The surface covered by this 65-residue minibinder takes in the N-terminal strand of its target, a bacterial DUF4157 domain-containing protein, along with an aromatic-rich hydrophobic patch and a set of more polar helices and loops. The binder meets it with two helices, the long loop between them and a short C-terminal strand.

Target sequence: MKLIHANWYMKNITGLFSKDKGANRGFTAQYAVFWIFFKDKKDMTNQVLLNHELIHHEQVKELTPFLFLPVYLGNYVINLFRYKFDTDKAYRNILLEKEAYQNENNHTYRRNRKRYAWLFK

Starting binder sequence: FNPYEDDELVEEFYRRVIRANGYDPDRPVPPDAADPKGYKPAPPFLALFAFFVVRFFPGLVEVVV

Co-folded model of the target and the binder:
Amino acid sequence: MKLIHANWYMKNITGLFSKDKGANRGFTAQYAVFWIFFKDKKDMTNQVLLNHELIHHEQVKELTPFLFLPVYLGNYVINLFRYKFDTDKAYRNILLEKEAYQNENNHTYRRNRKRYAWLFK
Amino acid sequence: FNPYEDDELVEEFYRRVIRANGYDPDRPVPPDAADPKGYKPAPPFLALFAFFVVRFFPGLVEVVV
């Protein structure tokens, strides 16, 4: 994949889906299979943020681009019903996101990662 | 349209980031439990918008790696 800086896109398009307003509007990074998008160049030097998105890239390698999104969305939809439409709980309990959040602080995690590690979270 | 084509370049960039932050990229460090400040990763289902922007509005993006 490539690393992309796209301030306007992150603020204005992803900002439609973020809860923050003003200077904090939009997400700081987005994994998009072929690219990882960053709002500001300083976000590209945040090793925790970058590792979080690189863990998703490992998930794509094992699931393929075609299955990653259906697995992600399927889990999200199940979680919406499980957590009474609390979108934050539904998001945080997606298995693919749980793997990423639990391991993002460990910069050597991906070297020893077992296939389908997200299934055991 | 190969999503893996530049993966080695991205790994080299990540290693430089780790060094710049004061760590050895080849040594394990126990994970800290603290939430990183100022970061908010997007749900990946927005990837279709990302594809659209790169394909039709390339002036809005800057390829860094």

The structures described here are computed, and every outcome is likewise a prediction rather than a measurement. Each step makes substitutions in the incumbent, the best binder so far, and is compared with it.

## Step 1: D7F+L60I

D7F+L60I ranks about level with the starting design, which remains the incumbent. In the first helix, binder D7 hydrogen-bonds to target H57 and the M1 backbone and forms a salt bridge with K61. Phenylalanine instead lies against target M1, L54 and H57, so nonpolar contact may offset the lost polar bonds. Either side chain at loop position 60 touches target W8.

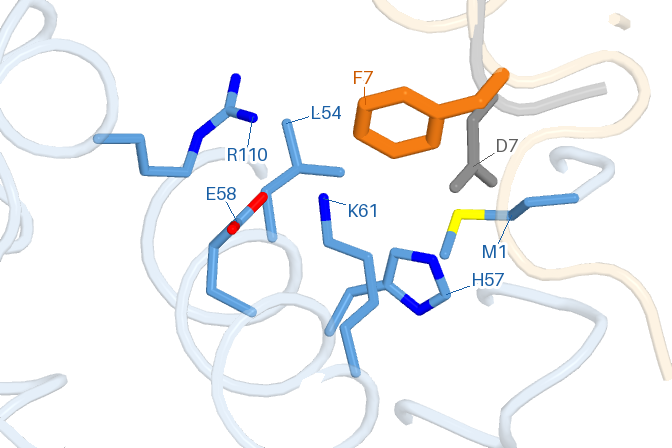
D7F is shown near target M1, L54, H57 and K61, with the old side chain gray, the new one orange and target residues blue. In every panel, a dashed line is a polar contact in that particular model; a bond that most other predictions lack is treated as absent in the text.

## Step 2: F13S+V65L

The ranking is essentially unchanged by F13S+V65L, and neither substitution is kept. Binder F13 reaches from the first helix to target L3, M44 and L50, whereas serine only grazes L3. At the binder's C-terminus, leucine still touches target L3 but loses the backbone hydrogen bond. The contacts do not explain why these losses are tolerated.

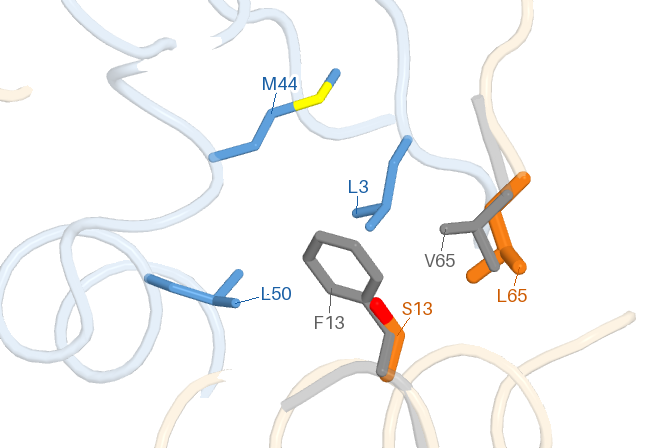
F13S+V65L is shown with target L3, M44 and L50.

## Step 3: V65M

V65M is predicted to leave binding much as it was, so the incumbent stands. Methionine preserves both the packing and the backbone hydrogen bond with target L3, suggesting that this strand end accepts various hydrophobic side chains.

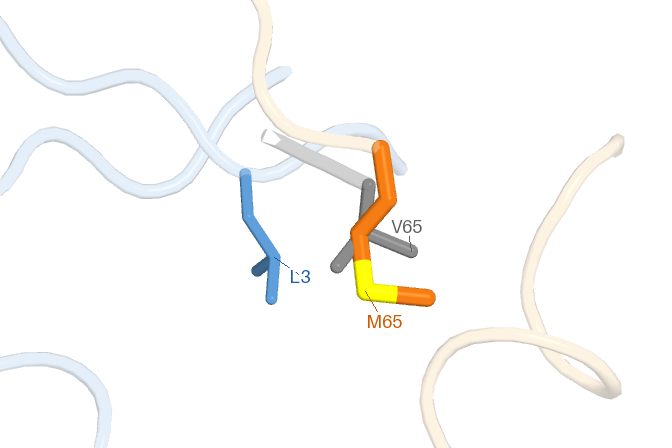
V65M is shown beside target L3.

## Step 4: V64D

V64D is predicted to weaken binding and is dropped. Binder V64 pairs its backbone with target L3 and rests against M44, while aspartate retains only marginal contact with L3. Binder F13 also loses target M44, and binder V10 loses target L3. A charged residue with low strand propensity probably suits this hydrophobic strand pairing poorly.

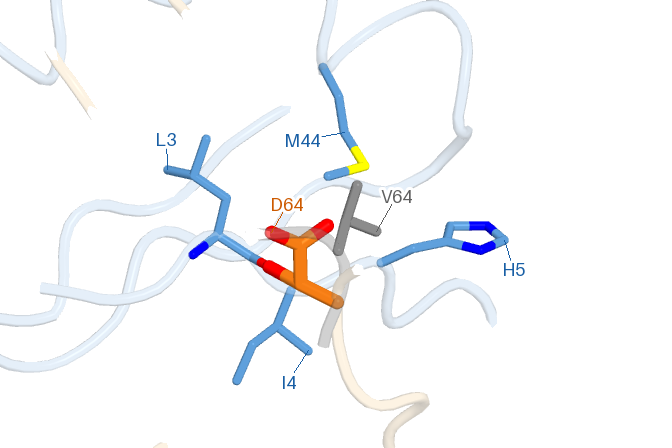
V64D is shown with target L3, I4, H5 and M44.

## Step 5: I18V+D24S

I18V+D24S ranks alongside the incumbent and is not adopted. The shorter valine still reaches target H107 from the first helix. Binder loop residue 24 bonds to the same histidine through its backbone, which may explain why serine serves as well as aspartate.

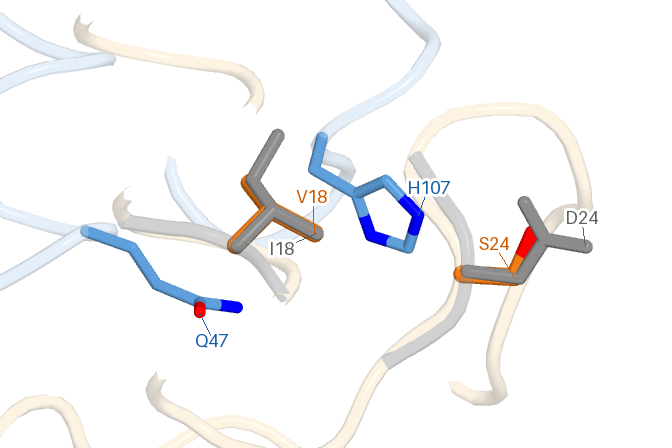
I18V+D24S is shown near target Q47 and H107.

## Step 6: V29P

V29P ranks better and becomes the incumbent. In the binder's long loop, valine touches target H107, and proline extends this contact to N106. Elsewhere, binder Y23 meets target H107, and binder Y14 gains a hydrogen bond to the target Q47 backbone. Proline restricts backbone motion and may hold the loop in a shape that fits this surface.

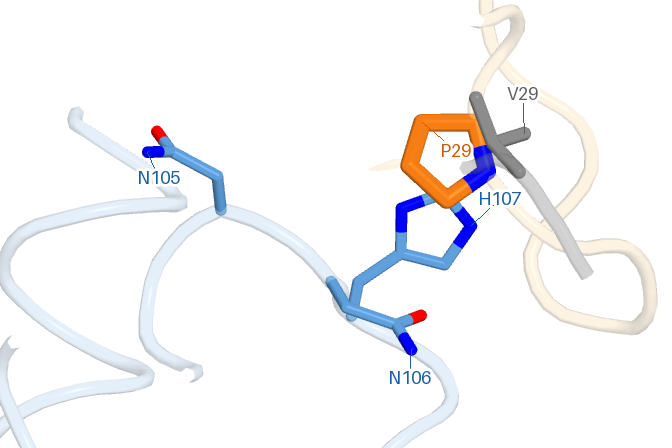
V29P is shown with target N105, N106 and H107.

## Step 7: D35F

D35F is predicted to boost binding and is carried forward. Aspartate at this loop position only brushes target V48 and N105, whereas phenylalanine settles against both and against Q47. Covering the nonpolar V48 with an aromatic ring plausibly outweighs the contacts lost by binder Y23 and P36.

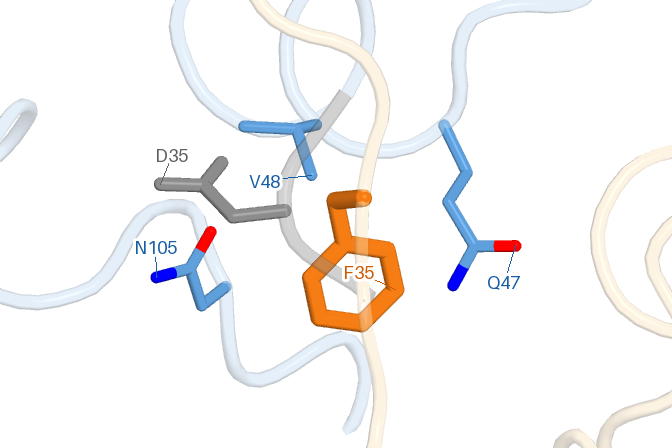
D35F is shown with target Q47, V48 and N105.

## Step 8: P3V+V10M

With P3V+V10M the design ranks worse, and the incumbent is retained. Binder P3, in the N-terminal loop, contacts target V33 and F34 and shares a backbone hydrogen bond with M1. Valine keeps F34 but shifts toward target P65 and H57. Methionine at helix position 10 adds target L54 to M1 and L3. Meanwhile, binder Y4 loses target H57, and binder D6 loses its salt bridge to target K2. The N-terminal segment appears displaced, though either substitution could be responsible.

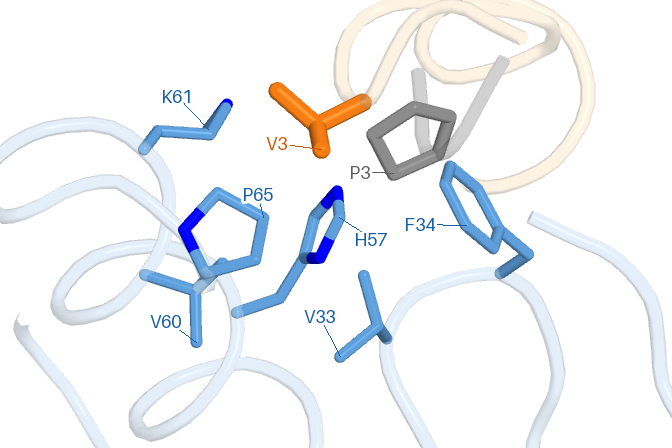
P3V is shown near target V33, F34, H57 and P65.

## Step 9: D6G+N21R

D6G+N21R is predicted to strengthen binding, and both substitutions join the incumbent. Glycine, just before the first helix, gives up the salt bridge to target K2 and scarcely touches M1. Within that helix, arginine reproduces the hydrogen bonds of asparagine to target Q47 and the T45 backbone. Neighboring contacts rearrange, with target Q47 gaining binder I18 and losing binder Y23 and F35. These exchanges offer no clear explanation, and neither substitution can be credited alone.

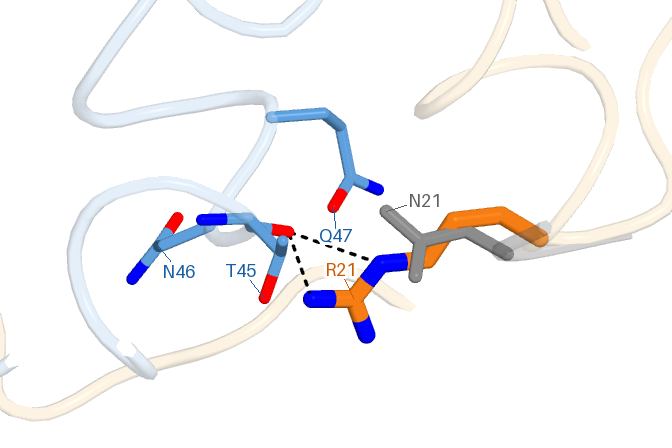
N21R is shown with target T45, N46 and Q47.

## Step 10: D26G

D26G makes no appreciable difference to the ranking and is not kept. Glycine removes this loop position's salt bridge with target R111 but preserves its backbone hydrogen bond to that residue. The charge pair therefore seems to contribute little.

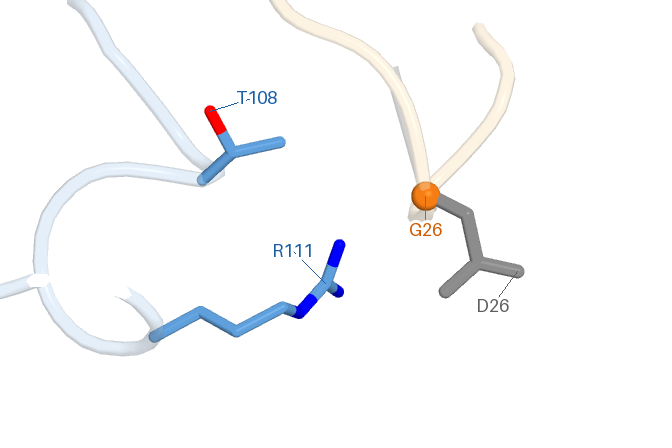
D26G is shown near target T108 and R111.

## Step 11: Y4H+K40I

Y4H+K40I ranks far worse and is discarded. From the long loop, binder K40 forms a salt bridge with target D20 and hydrogen bonds to the N24 and G26 backbones. Isoleucine keeps contact with target F27 and backbone bonding to T28, but has no amino group to supply those polar interactions. Histidine at binder position 4 retains target K61 and loses H57. Removal of the lysine network is a likely cause, although the substitutions are not tested separately.

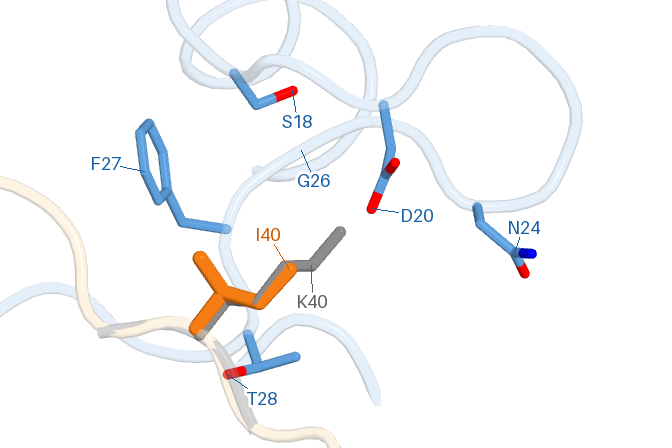
K40I is shown with target D20, N24, G26, F27 and T28.

## Step 12: E5L+G6M

E5L+G6M is predicted to diminish binding greatly, leaving the incumbent in place. Binder E5 shares a backbone hydrogen bond with target M1, whereas leucine makes no stable contact. Methionine reaches target M1 and K2, but binder P3 loses target M1 and V33, and binder Y4 loses target H57. The hydrophobic pair may force this loop into a less compatible shape, with the share of each substitution unresolved.

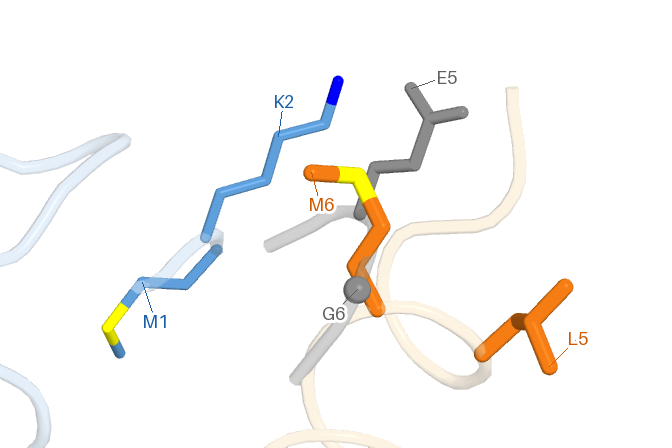
E5L+G6M is shown beside target M1 and K2.

## Step 13: R21K+F35W

R21K+F35W ranks on a par with the incumbent and does not replace it. Lysine keeps the hydrogen bond to the target T45 backbone and still touches Q47, though without bonding to it. Tryptophan covers target V48 and N105 as phenylalanine does, so the larger ring apparently adds little.

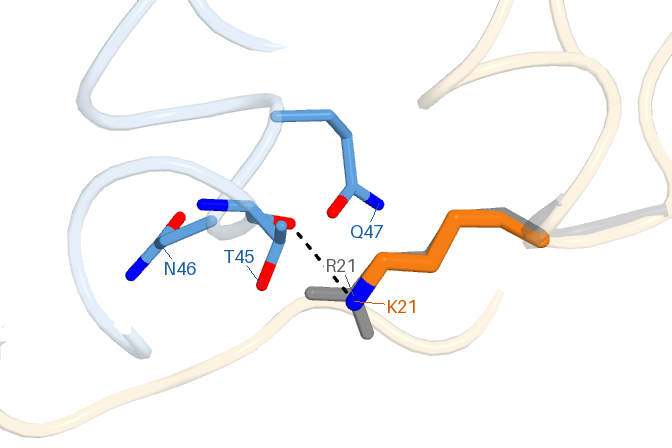
R21K is shown with target T45, N46 and Q47.

## Step 14: V61L

Predicted binding holds steady with V61L, which is not adopted. Just before the binder's strand, valine contacts target I4, A6 and F37. Leucine loses A6 but keeps the larger hydrophobic partners, which may be sufficient.

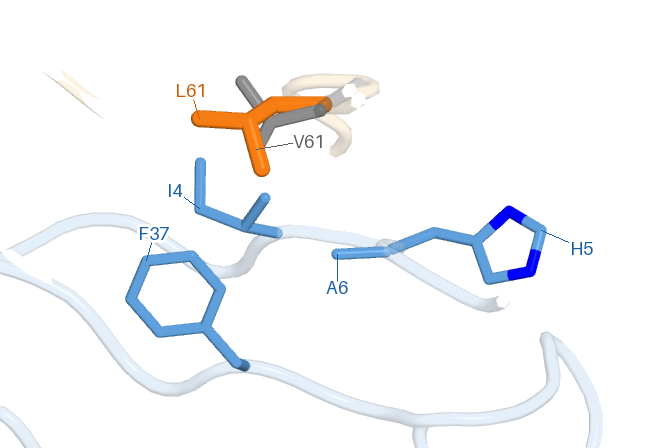
V61L is shown near target I4, A6 and F37.

## Step 15: V17T

V17T leaves the ranking about the same, and valine stays. Both residues sit against target T45 and Q47 from the first helix. Threonine has a similar branched shape, and these polar neighbors probably accommodate its hydroxyl.

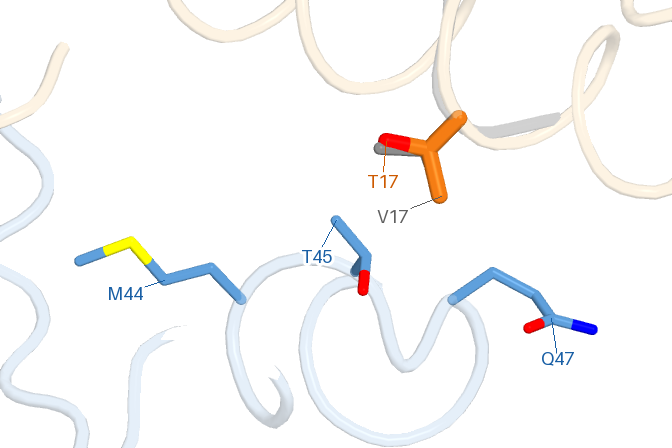
V17T is shown with target M44, T45 and Q47.

## Step 16: I18L

I18L ranks neither better nor worse, so the incumbent is unchanged. Leucine contacts target Q47 and H107 just as isoleucine does. Together with the valine in step 5, this suggests that the exact aliphatic shape matters little at this helix position.

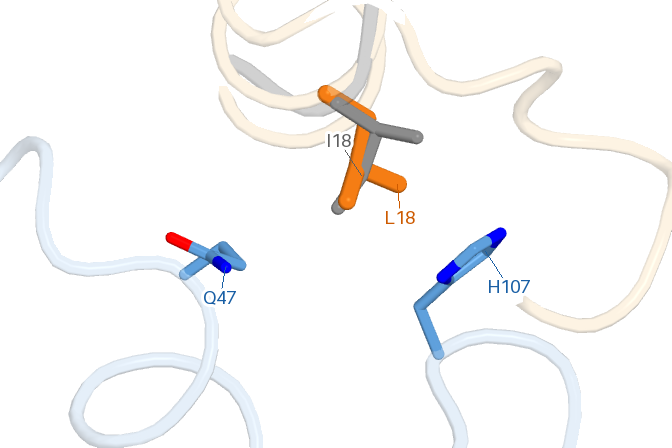
I18L is shown beside target Q47 and H107.

## The resulting design

The best design overall carries D6G+N21R+V29P+D35F. It ranks far better than the starting design, and its interface is predicted with confidence.

Final binder sequence: FNPYEGDELVEEFYRRVIRARGYDPDRPPPPDAAFPKGYKPAPPFLALFAFFVVRFFPGLVEVVV

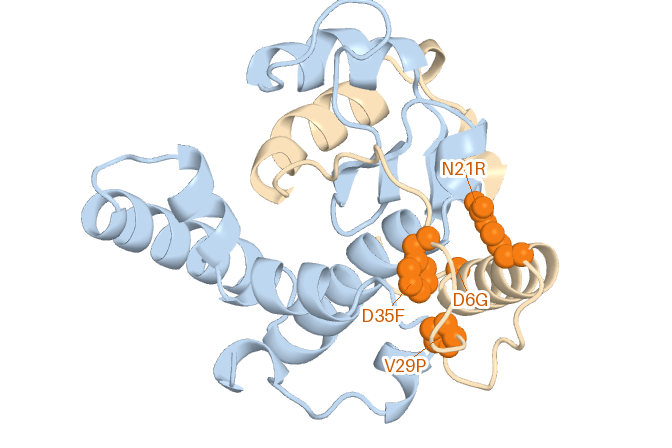
The whole complex is shown with the target pale blue, the binder pale orange and the side chains that differ from the start as orange spheres.

The predictions favor a long binder loop with proline at 29 against target N106 and H107, an aromatic ring at 35 over target V48 and N105, and lysine at 40 facing target D20 and the nearby backbone. In the strand, they favor valine over aspartate at 64, while 65 accepts several hydrophobic residues. Glycine at 6 is favored in combination with arginine at 21, where lysine can also bond to the target T45 backbone.

Binder Y14, Y39 and the hydrophobic second helix, including L46, F49 and V54, supply much of the remaining modelled interface, but their preferences are untested. Positions 17, 18, 60 and 61 tolerate conservative changes, and 7, 13 and 26 tolerate more drastic ones without gain. The predictions argue against negative charge at 64 and, on the evidence of paired substitutions, against a nonpolar residue at 40 or N-terminal changes that pull binder residue 4 away from target H57.